# Mutating a nanobody against the C-terminal domain of a peptidase S11 protein

A surface of exposed strands and loops poses a mixed chemical problem: backbone groups need hydrogen-bond partners when they lose water, while neighbouring nonpolar and charged side chains need quite different surroundings. Here that surface belongs to a peptidase S11 D-Ala-D-Ala carboxypeptidase A C-terminal domain-containing protein from Alphaproteobacteria, and the binder is a nanobody. All structures and outcomes are computed, and none is measured.

Target sequence: MSSEKARRDEAERLMKWGFDAWEGRELVPAGASLGRIDVGKGSAPAVATETGIAVRMTVPKGYAGGYRAVMRSRSPLAAPVTYGTPVADLVITPDGLPPQTTPLIAATDVAEGSWWARGRTGFYRLTGL

Starting binder: QVQLVESGGGLVQAGGSLRLSCAASGFTLSNAEVHWYRQAPGKEREWVAAIEPGTGSTHYADSVKGRFTISRDNAKNTVYLQMNSLKPEDTAVYYCNVLNYLTSDVFFIYWGQGTQVTVSS

Here is the predicted structure of the unmutated complex.
Amino acid sequence: MSSEKARRDEAERLMKWGFDAWEGRELVPAGASLGRIDVGKGSAPAVATETGIAVRMTVPKGYAGGYRAVMRSRSPLAAPVTYGTPVADLVITPDGLPPQTTPLIAATDVAEGSWWARGRTGFYRLTGL
Amino acid sequence: QVQLVESGGGLVQAGGSLRLSCAASGFTLSNAEVHWYRQAPGKEREWVAAIEPGTGSTHYADSVKGRFTISRDNAKNTVYLQMNSLKPEDTAVYYCNVLNYLTSDVFFIYWGQGTQVTVSS
């Protein structure tokens, strides 16, 4: 009957709408250093973080707003922390759109004591320390 | 309400100069971390330069050190990229990127729409 055809037609229409009205943007490059995350209350050092892959977001074509970014620990971290291990989430919310979450991994090569420590691409968030 | 607008791109001969502008509205750039990135066709986006909030300390990619200067005019709420001794390999779309911190864990990311720089030989 019409329900299976209607479901197929609706899926096709939604896919075309996505191509025509929306675009992907690279918001944060792969290997970007995003500063440090405290790893535990009173017991663990901060862990430097980086993106494992580029952070891409789908937004409406012509979107001109900002992106609110929040870094959150996934859980209290226990030593040792290994390079490449997911240690935090980066939650990015465009104005008026749903948030997207990207894992951040431990970056052992960034800990040089400078707030301007470069990731592999030179992208860097100032920590204020 | 927040907007970043890049300008100052164009066609220029090798050895020439251009000054790019990134003008912000809706927040104050004096307290923001500002970057310039560039992207040539078929290549990944490349970091070019940054200026720190407050102090105004500057940082540059090795490929542009000595030729490019990033600066900030707080009265005009604008960041500049002065590009001297331009080379054909500097041809790219140049993007202004702003990180506006609320706390160490919370910040806003803004990107301009880019301005084209074309350096002919």

Numbering runs sequentially along each chain and follows no antibody scheme. Initially, the binder's CDR3 loop pairs with a target strand, binder residues 105, 107 and 109 making backbone hydrogen bonds with target Met71, Ala69 and Tyr67. Other binder residues meet the target from Gly122 to Leu126. Each trial mutates the reference, the best design so far, and is judged against it.

## Trial 1: E33Q, L99W and D105T

The binder carrying E33Q, L99W and D105T outperforms the starting design in predicted binding and becomes the reference. The pose shifts, and Gln33 in CDR1 gives up the glutamate's contacts with target Arg125 and Leu126. In CDR3, Leu99 lay against target Phe123, whereas Trp99 covers target Val28 and Leu34, a nonpolar patch suited to a broad ring. Binder Thr105 adds packing to its backbone bond with target Met71, and binder Tyr101 gains a hydrogen bond to the target's Leu34 backbone. No mutation can be credited alone.

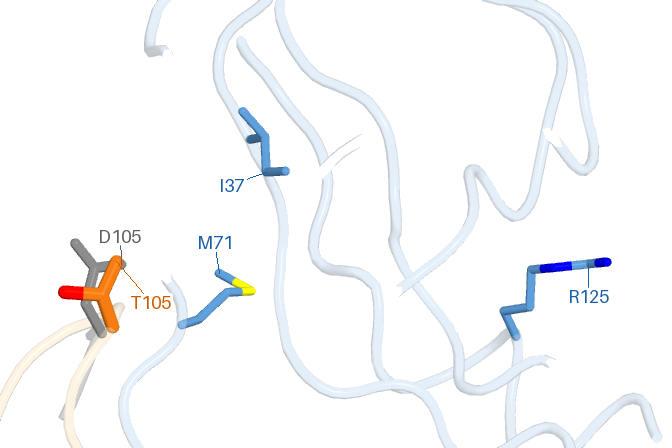
D105T beside target Ile37, Met71 and Arg125, with the old side chain gray, the new one orange and target residues blue. Throughout, dashed lines are the polar contacts of just the one model drawn; the text counts only contacts that most of the models share.

## Trial 2: E52D, W99N and Y110F

The mutant with E52D, W99N and Y110F is classed by prediction as strongly affinity-reducing. No reliable pose emerges. Binder Glu52 had no lasting contact, and phenylalanine keeps the ring that met target Gly66, so suspicion falls on placing a small, polar asparagine over target Val28 and Leu34.

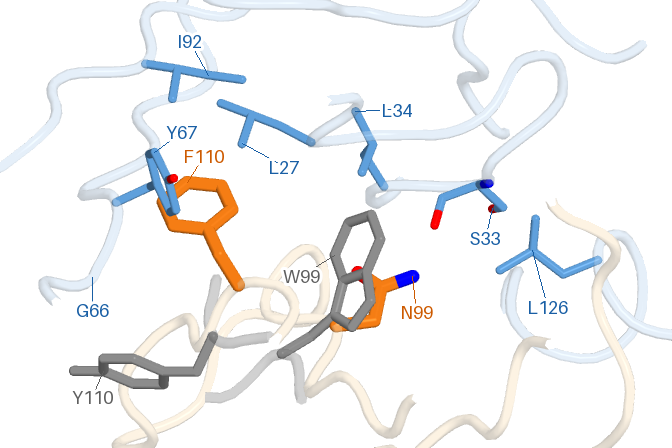
W99N and Y110F laid onto the reference pose, near target Leu27, Leu34 and Gly66.

## Trial 3: G54Y, W99L and V106E

Should the binder carry G54Y, W99L and V106E, its predicted affinity holds roughly steady, and the reference stands. Binder Leu99 only grazes target Leu34, while binder Glu106 trades valine's packing on target Val70 for a salt bridge with target Arg68. Loss and gain may cancel. Position 54 in CDR2 stays out of contact.

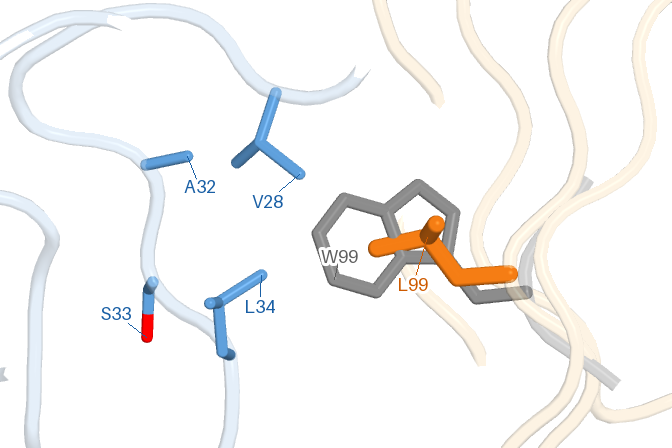
W99L beside target Val28, Ala32, Ser33 and Leu34.

## Trial 4: Q33W and V106L

As for Q33W and V106L, this variant is modelled to bind much like the reference and is not kept. In a shifted pose, binder Trp33 reaches target Leu126, binder Leu106 rests on target Arg68 instead of Val70, and binder Ile109 meets target Leu27. The extra nonpolar contact brings no evident net benefit.

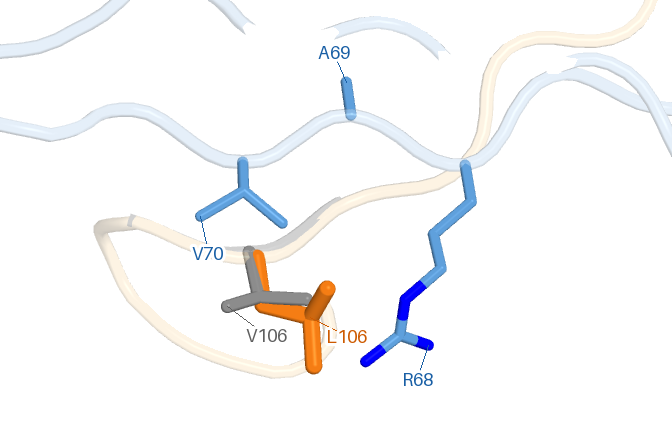
V106L beside target Arg68, Ala69 and Val70.

## Trial 5: H35Y and S104E

Consider H35Y and S104E, which leave predicted binding essentially unchanged and are not retained. Position 35 in CDR1 has no stable target contact with either ring, and binder Glu104 loses only serine's glancing touch on target Met71. Both positions appear peripheral in this pose.

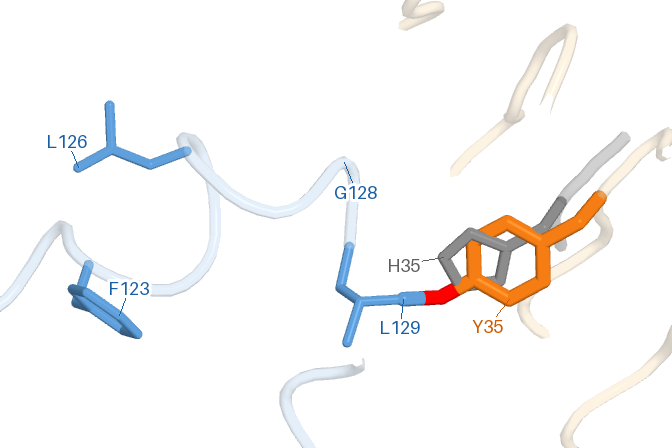
H35Y with target Phe123, Leu126 and Leu129.

## Trial 6: H59L and I109D

Provided H59L and I109D are present, the binder's hold is expected to loosen sharply, and both are discarded. The variant cannot be placed confidently. His59 in CDR2 was not engaged, but binder Ile109 lay against target Tyr67 and Ala69, where burying a carboxylate would probably be costly.

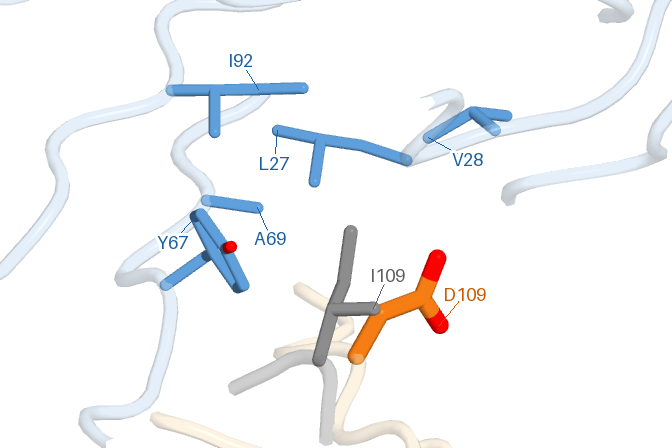
I109D laid onto the reference pose, near target Leu27, Tyr67 and Ala69.

## Trial 7: E52I and T105G

The binder carrying E52I and T105G underperforms the reference in predicted binding and is dropped. Position 52 in CDR2 remains unengaged. Binder Gly105 keeps the backbone bond with target Met71 but has no side chain to pack there, and binder Tyr101 loses its hydrogen bond. Glycine's flexibility may unsettle the loop.

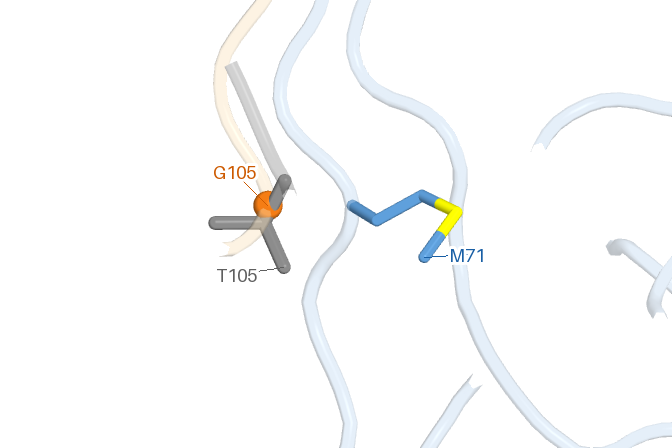
T105G beside target Met71.

## Trial 8: P53L and F107L

The mutant with P53L and F107L is classed by prediction as affinity-enhancing and becomes the reference. Binder Phe107 touched target Ala69 and Leu90; leucine instead touches target Ala69 and Leu34, preserving the backbone bond. The pose shifts, bringing binder Ile109 against target Leu27 and letting framework Arg45 bond to the target's Glu26 backbone. The smaller side chain may seat the loop better, although P53L in CDR2, despite making no steady contact, could contribute.

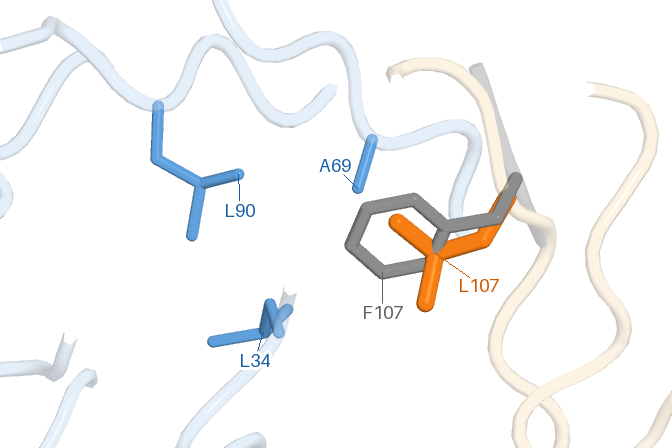
F107L beside target Leu34, Ala69 and Leu90.

## Trial 9: T105V, F108I and I109G

Should the binder carry T105V, F108I and I109G, its predicted affinity falls steeply, so the reference stands. Binder Val105 preserves threonine's contacts. However, binder Ile108 only brushes target Tyr67 and Arg68, where phenylalanine lay against the arginine, and binder Gly109 keeps its backbone bond but loses target Leu27. The shifted pose also parts binder Tyr110 from target Gly66, and new hydrogen bonds to target Glu26 and Ser33 do not compensate. Backbone pairing apparently needs side-chain support.

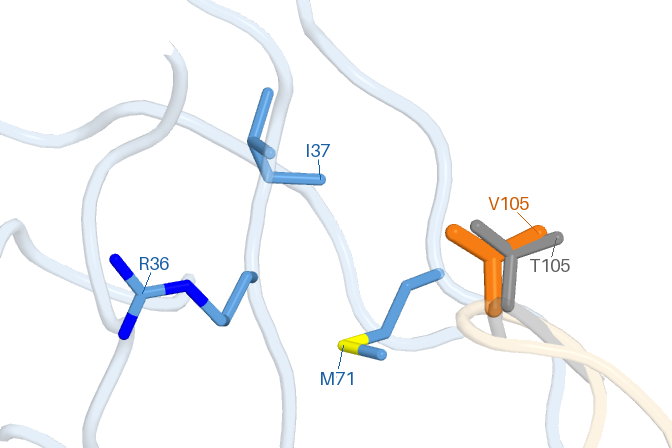
T105V beside target Arg36, Ile37 and Met71.

## Trial 10: T105E, L107K and F108E

As for T105E, L107K and F108E, this variant is predicted to bind far more loosely and is set aside. It has no dependable pose. Charges replace side chains that packed against target Met71, Leu34, Ala69 and Arg68, and the cost of stripping their water plausibly outweighs any attraction to the arginine.

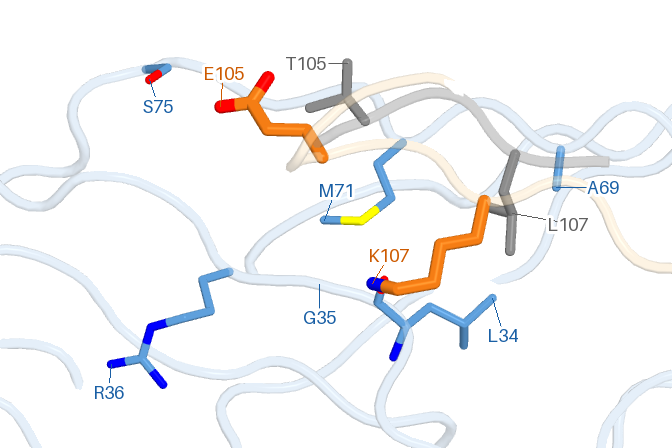
L107K and T105E laid onto the reference pose, near target Leu34, Ala69 and Met71.

## Trial 11: Y101L and I109F

Consider Y101L and I109F, which severely impair predicted binding and are not kept. With the pose uncertain, the cause must be inferred. Leucine lacks the hydroxyl with which binder Tyr101 can bond to the target's Leu34 backbone, and phenylalanine may be too bulky beside target Leu27.

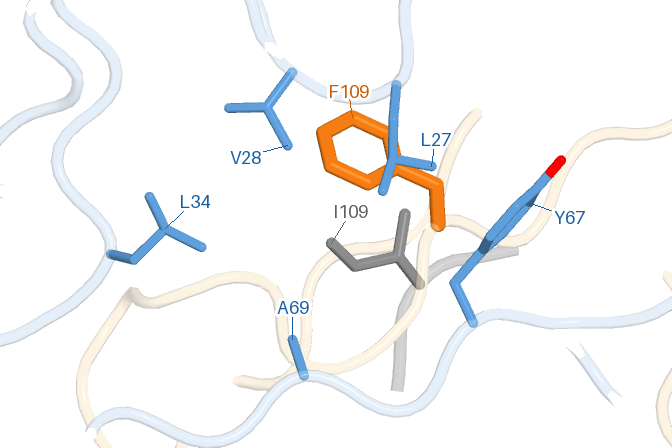
I109F laid onto the reference pose, near target Leu27, Val28 and Tyr67.

## Trial 12: T105G and V106E

Provided T105G and V106E are present, the modelled hold loosens greatly, and the reference stays. Binder Glu106 exchanges packing on target Val70 for the salt bridge with target Arg68, but binder Gly105 loses both packing and backbone pairing with target Met71. Together with trial 7, this points to glycine as the likelier liability.

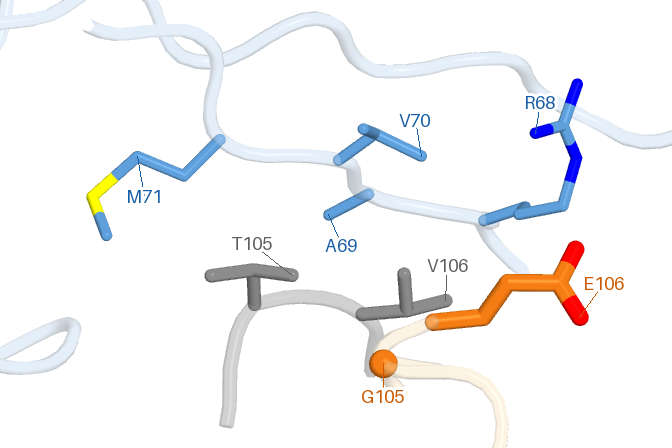
V106E and T105G beside target Arg68, Val70 and Met71.

## Trial 13: V106F, L107I and Y110K

The binder carrying V106F, L107I and Y110K falls far short of the reference in predicted binding and is rejected. No trustworthy pose is found. Added bulk at target Val70, altered branching against target Leu34 and Ala69, or a charge replacing the ring on target Gly66 could each be responsible.

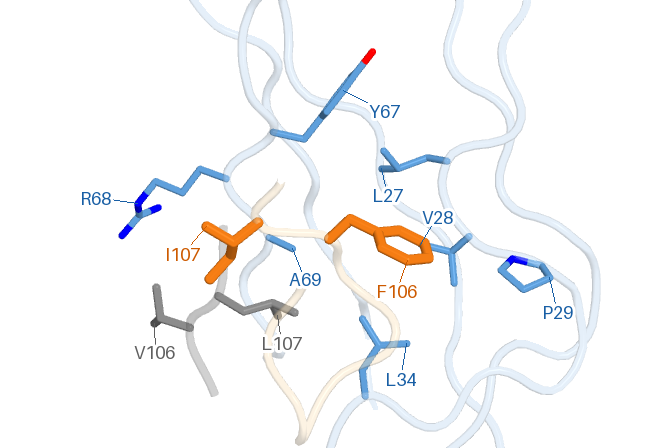
V106F and L107I laid onto the reference pose, near target Leu34, Arg68 and Ala69.

## Trial 14: W99L and Y101F

The mutant with W99L and Y101F is classed by prediction as affinity-reducing and is not retained. Binder Trp99 spanned target Val28, Ala32 and Leu34, whereas leucine reaches only the valine. Binder Phe101 still rests on target Leu34 but, lacking a hydroxyl, loses the hydrogen bond. Binder Val106 and Leu107 also lose packing, which new CDR1 and framework contacts apparently fail to offset.

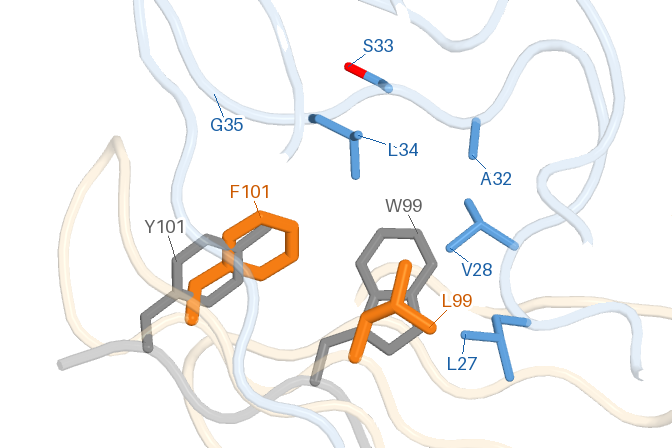
W99L and Y101F beside target Val28, Ala32 and Leu34.

## Trial 15: F108E, I109Y and Y110Q

Should the binder carry F108E, I109Y and Y110Q, its computed affinity drops sharply, leaving the reference in place. The complex cannot be modelled with confidence. More polar side chains replace those lying on target Arg68, Leu27 and Gly66, probably disrupting the packing at this end of CDR3.

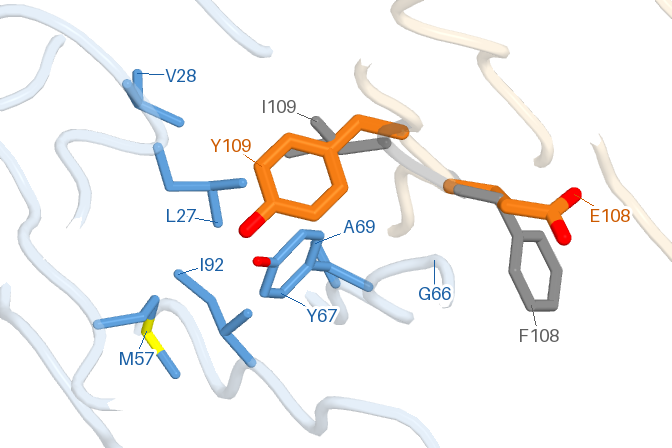
I109Y and F108E laid onto the reference pose, near target Leu27, Gly66 and Tyr67.

## Trial 16: Y101V and I109N

As for Y101V and I109N, this variant is expected to bind much more loosely and is discarded. Its placement is unresolved. Valine cannot reproduce tyrosine's reach or hydrogen bond to target Leu34, and asparagine is presumably a poor partner for nonpolar target Leu27.

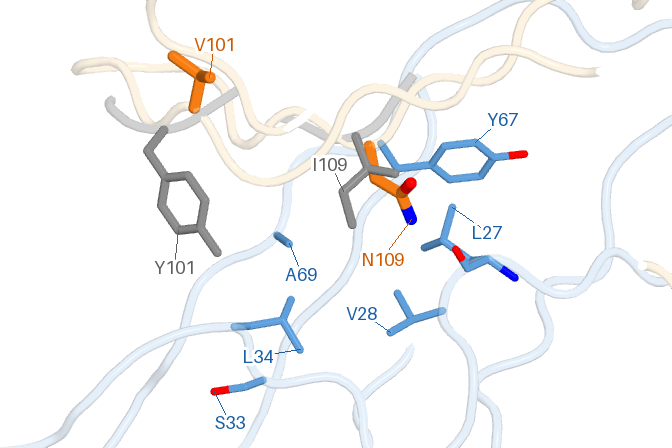
I109N and Y101V laid onto the reference pose, near target Leu27, Leu34 and Tyr67.

## Trial 17: A50Y and V106E

Consider A50Y and V106E, which improve predicted binding and are carried forward. Binder Glu106 forms the salt bridge with target Arg68 while retaining valine's contact with target Val70, a combination absent from trials 3 and 12. Here binder Trp99 and Thr105 are both intact, which may let the charge pair pay off. Position 50 in CDR2 has no lasting contact before or after, but an indirect contribution remains possible.

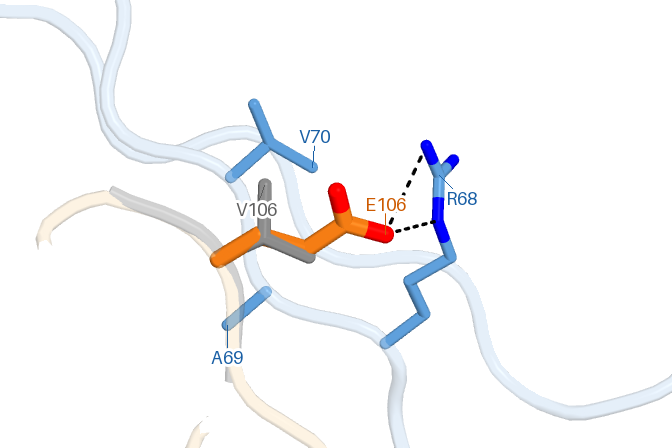
V106E beside target Arg68, Ala69 and Val70.

## The resulting design

The best design is that of trial 17, carrying E33Q, A50Y, P53L, L99W, D105T, V106E and F107L. It is predicted to bind far better than the starting design, with a confidently modelled interface.

Final binder: QVQLVESGGGLVQAGGSLRLSCAASGFTLSNAQVHWYRQAPGKEREWVAYIELGTGSTHYADSVKGRFTISRDNAKNTVYLQMNSLKPEDTAVYYCNVWNYLTSTELFIYWGQGTQVTVSS

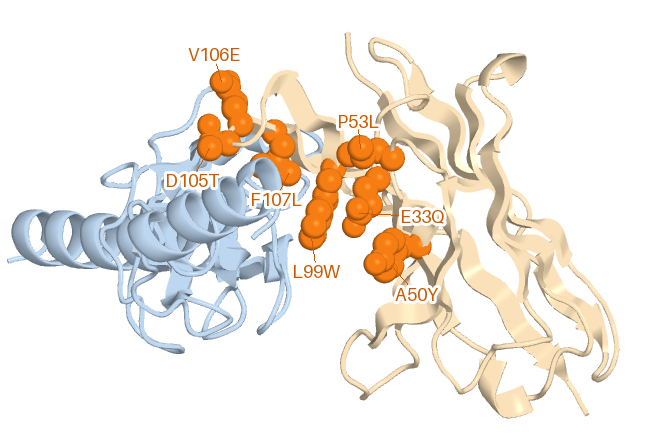
The final complex, with the target pale blue, the binder pale orange and side chains that differ from the start as orange spheres.

## What this target wants from a binder

The predictions favor a CDR3 whose backbone pairs with target Met71, Ala69 and Tyr67, supported by fitted side chains: binder Thr105, Leu107 against target Leu34 and Ala69, and binder Ile109 against target Leu27. They also favor a broad ring at binder position 99 over the target's Ala32–Leu34 loop, a hydrogen-bonding tyrosine at binder position 101 and, with these intact, binder Glu106 opposite target Arg68. The binder's aromatic Phe108, Tyr110 and framework Trp111 complete the interface on target Arg68, Gly66 and Leu27, respectively.

The predictions disfavor binders with glycine at 105, charges at 107 through 110, or replacements for Tyr101 or Ile109. Because every trial combines mutations, these position-level preferences remain inferences.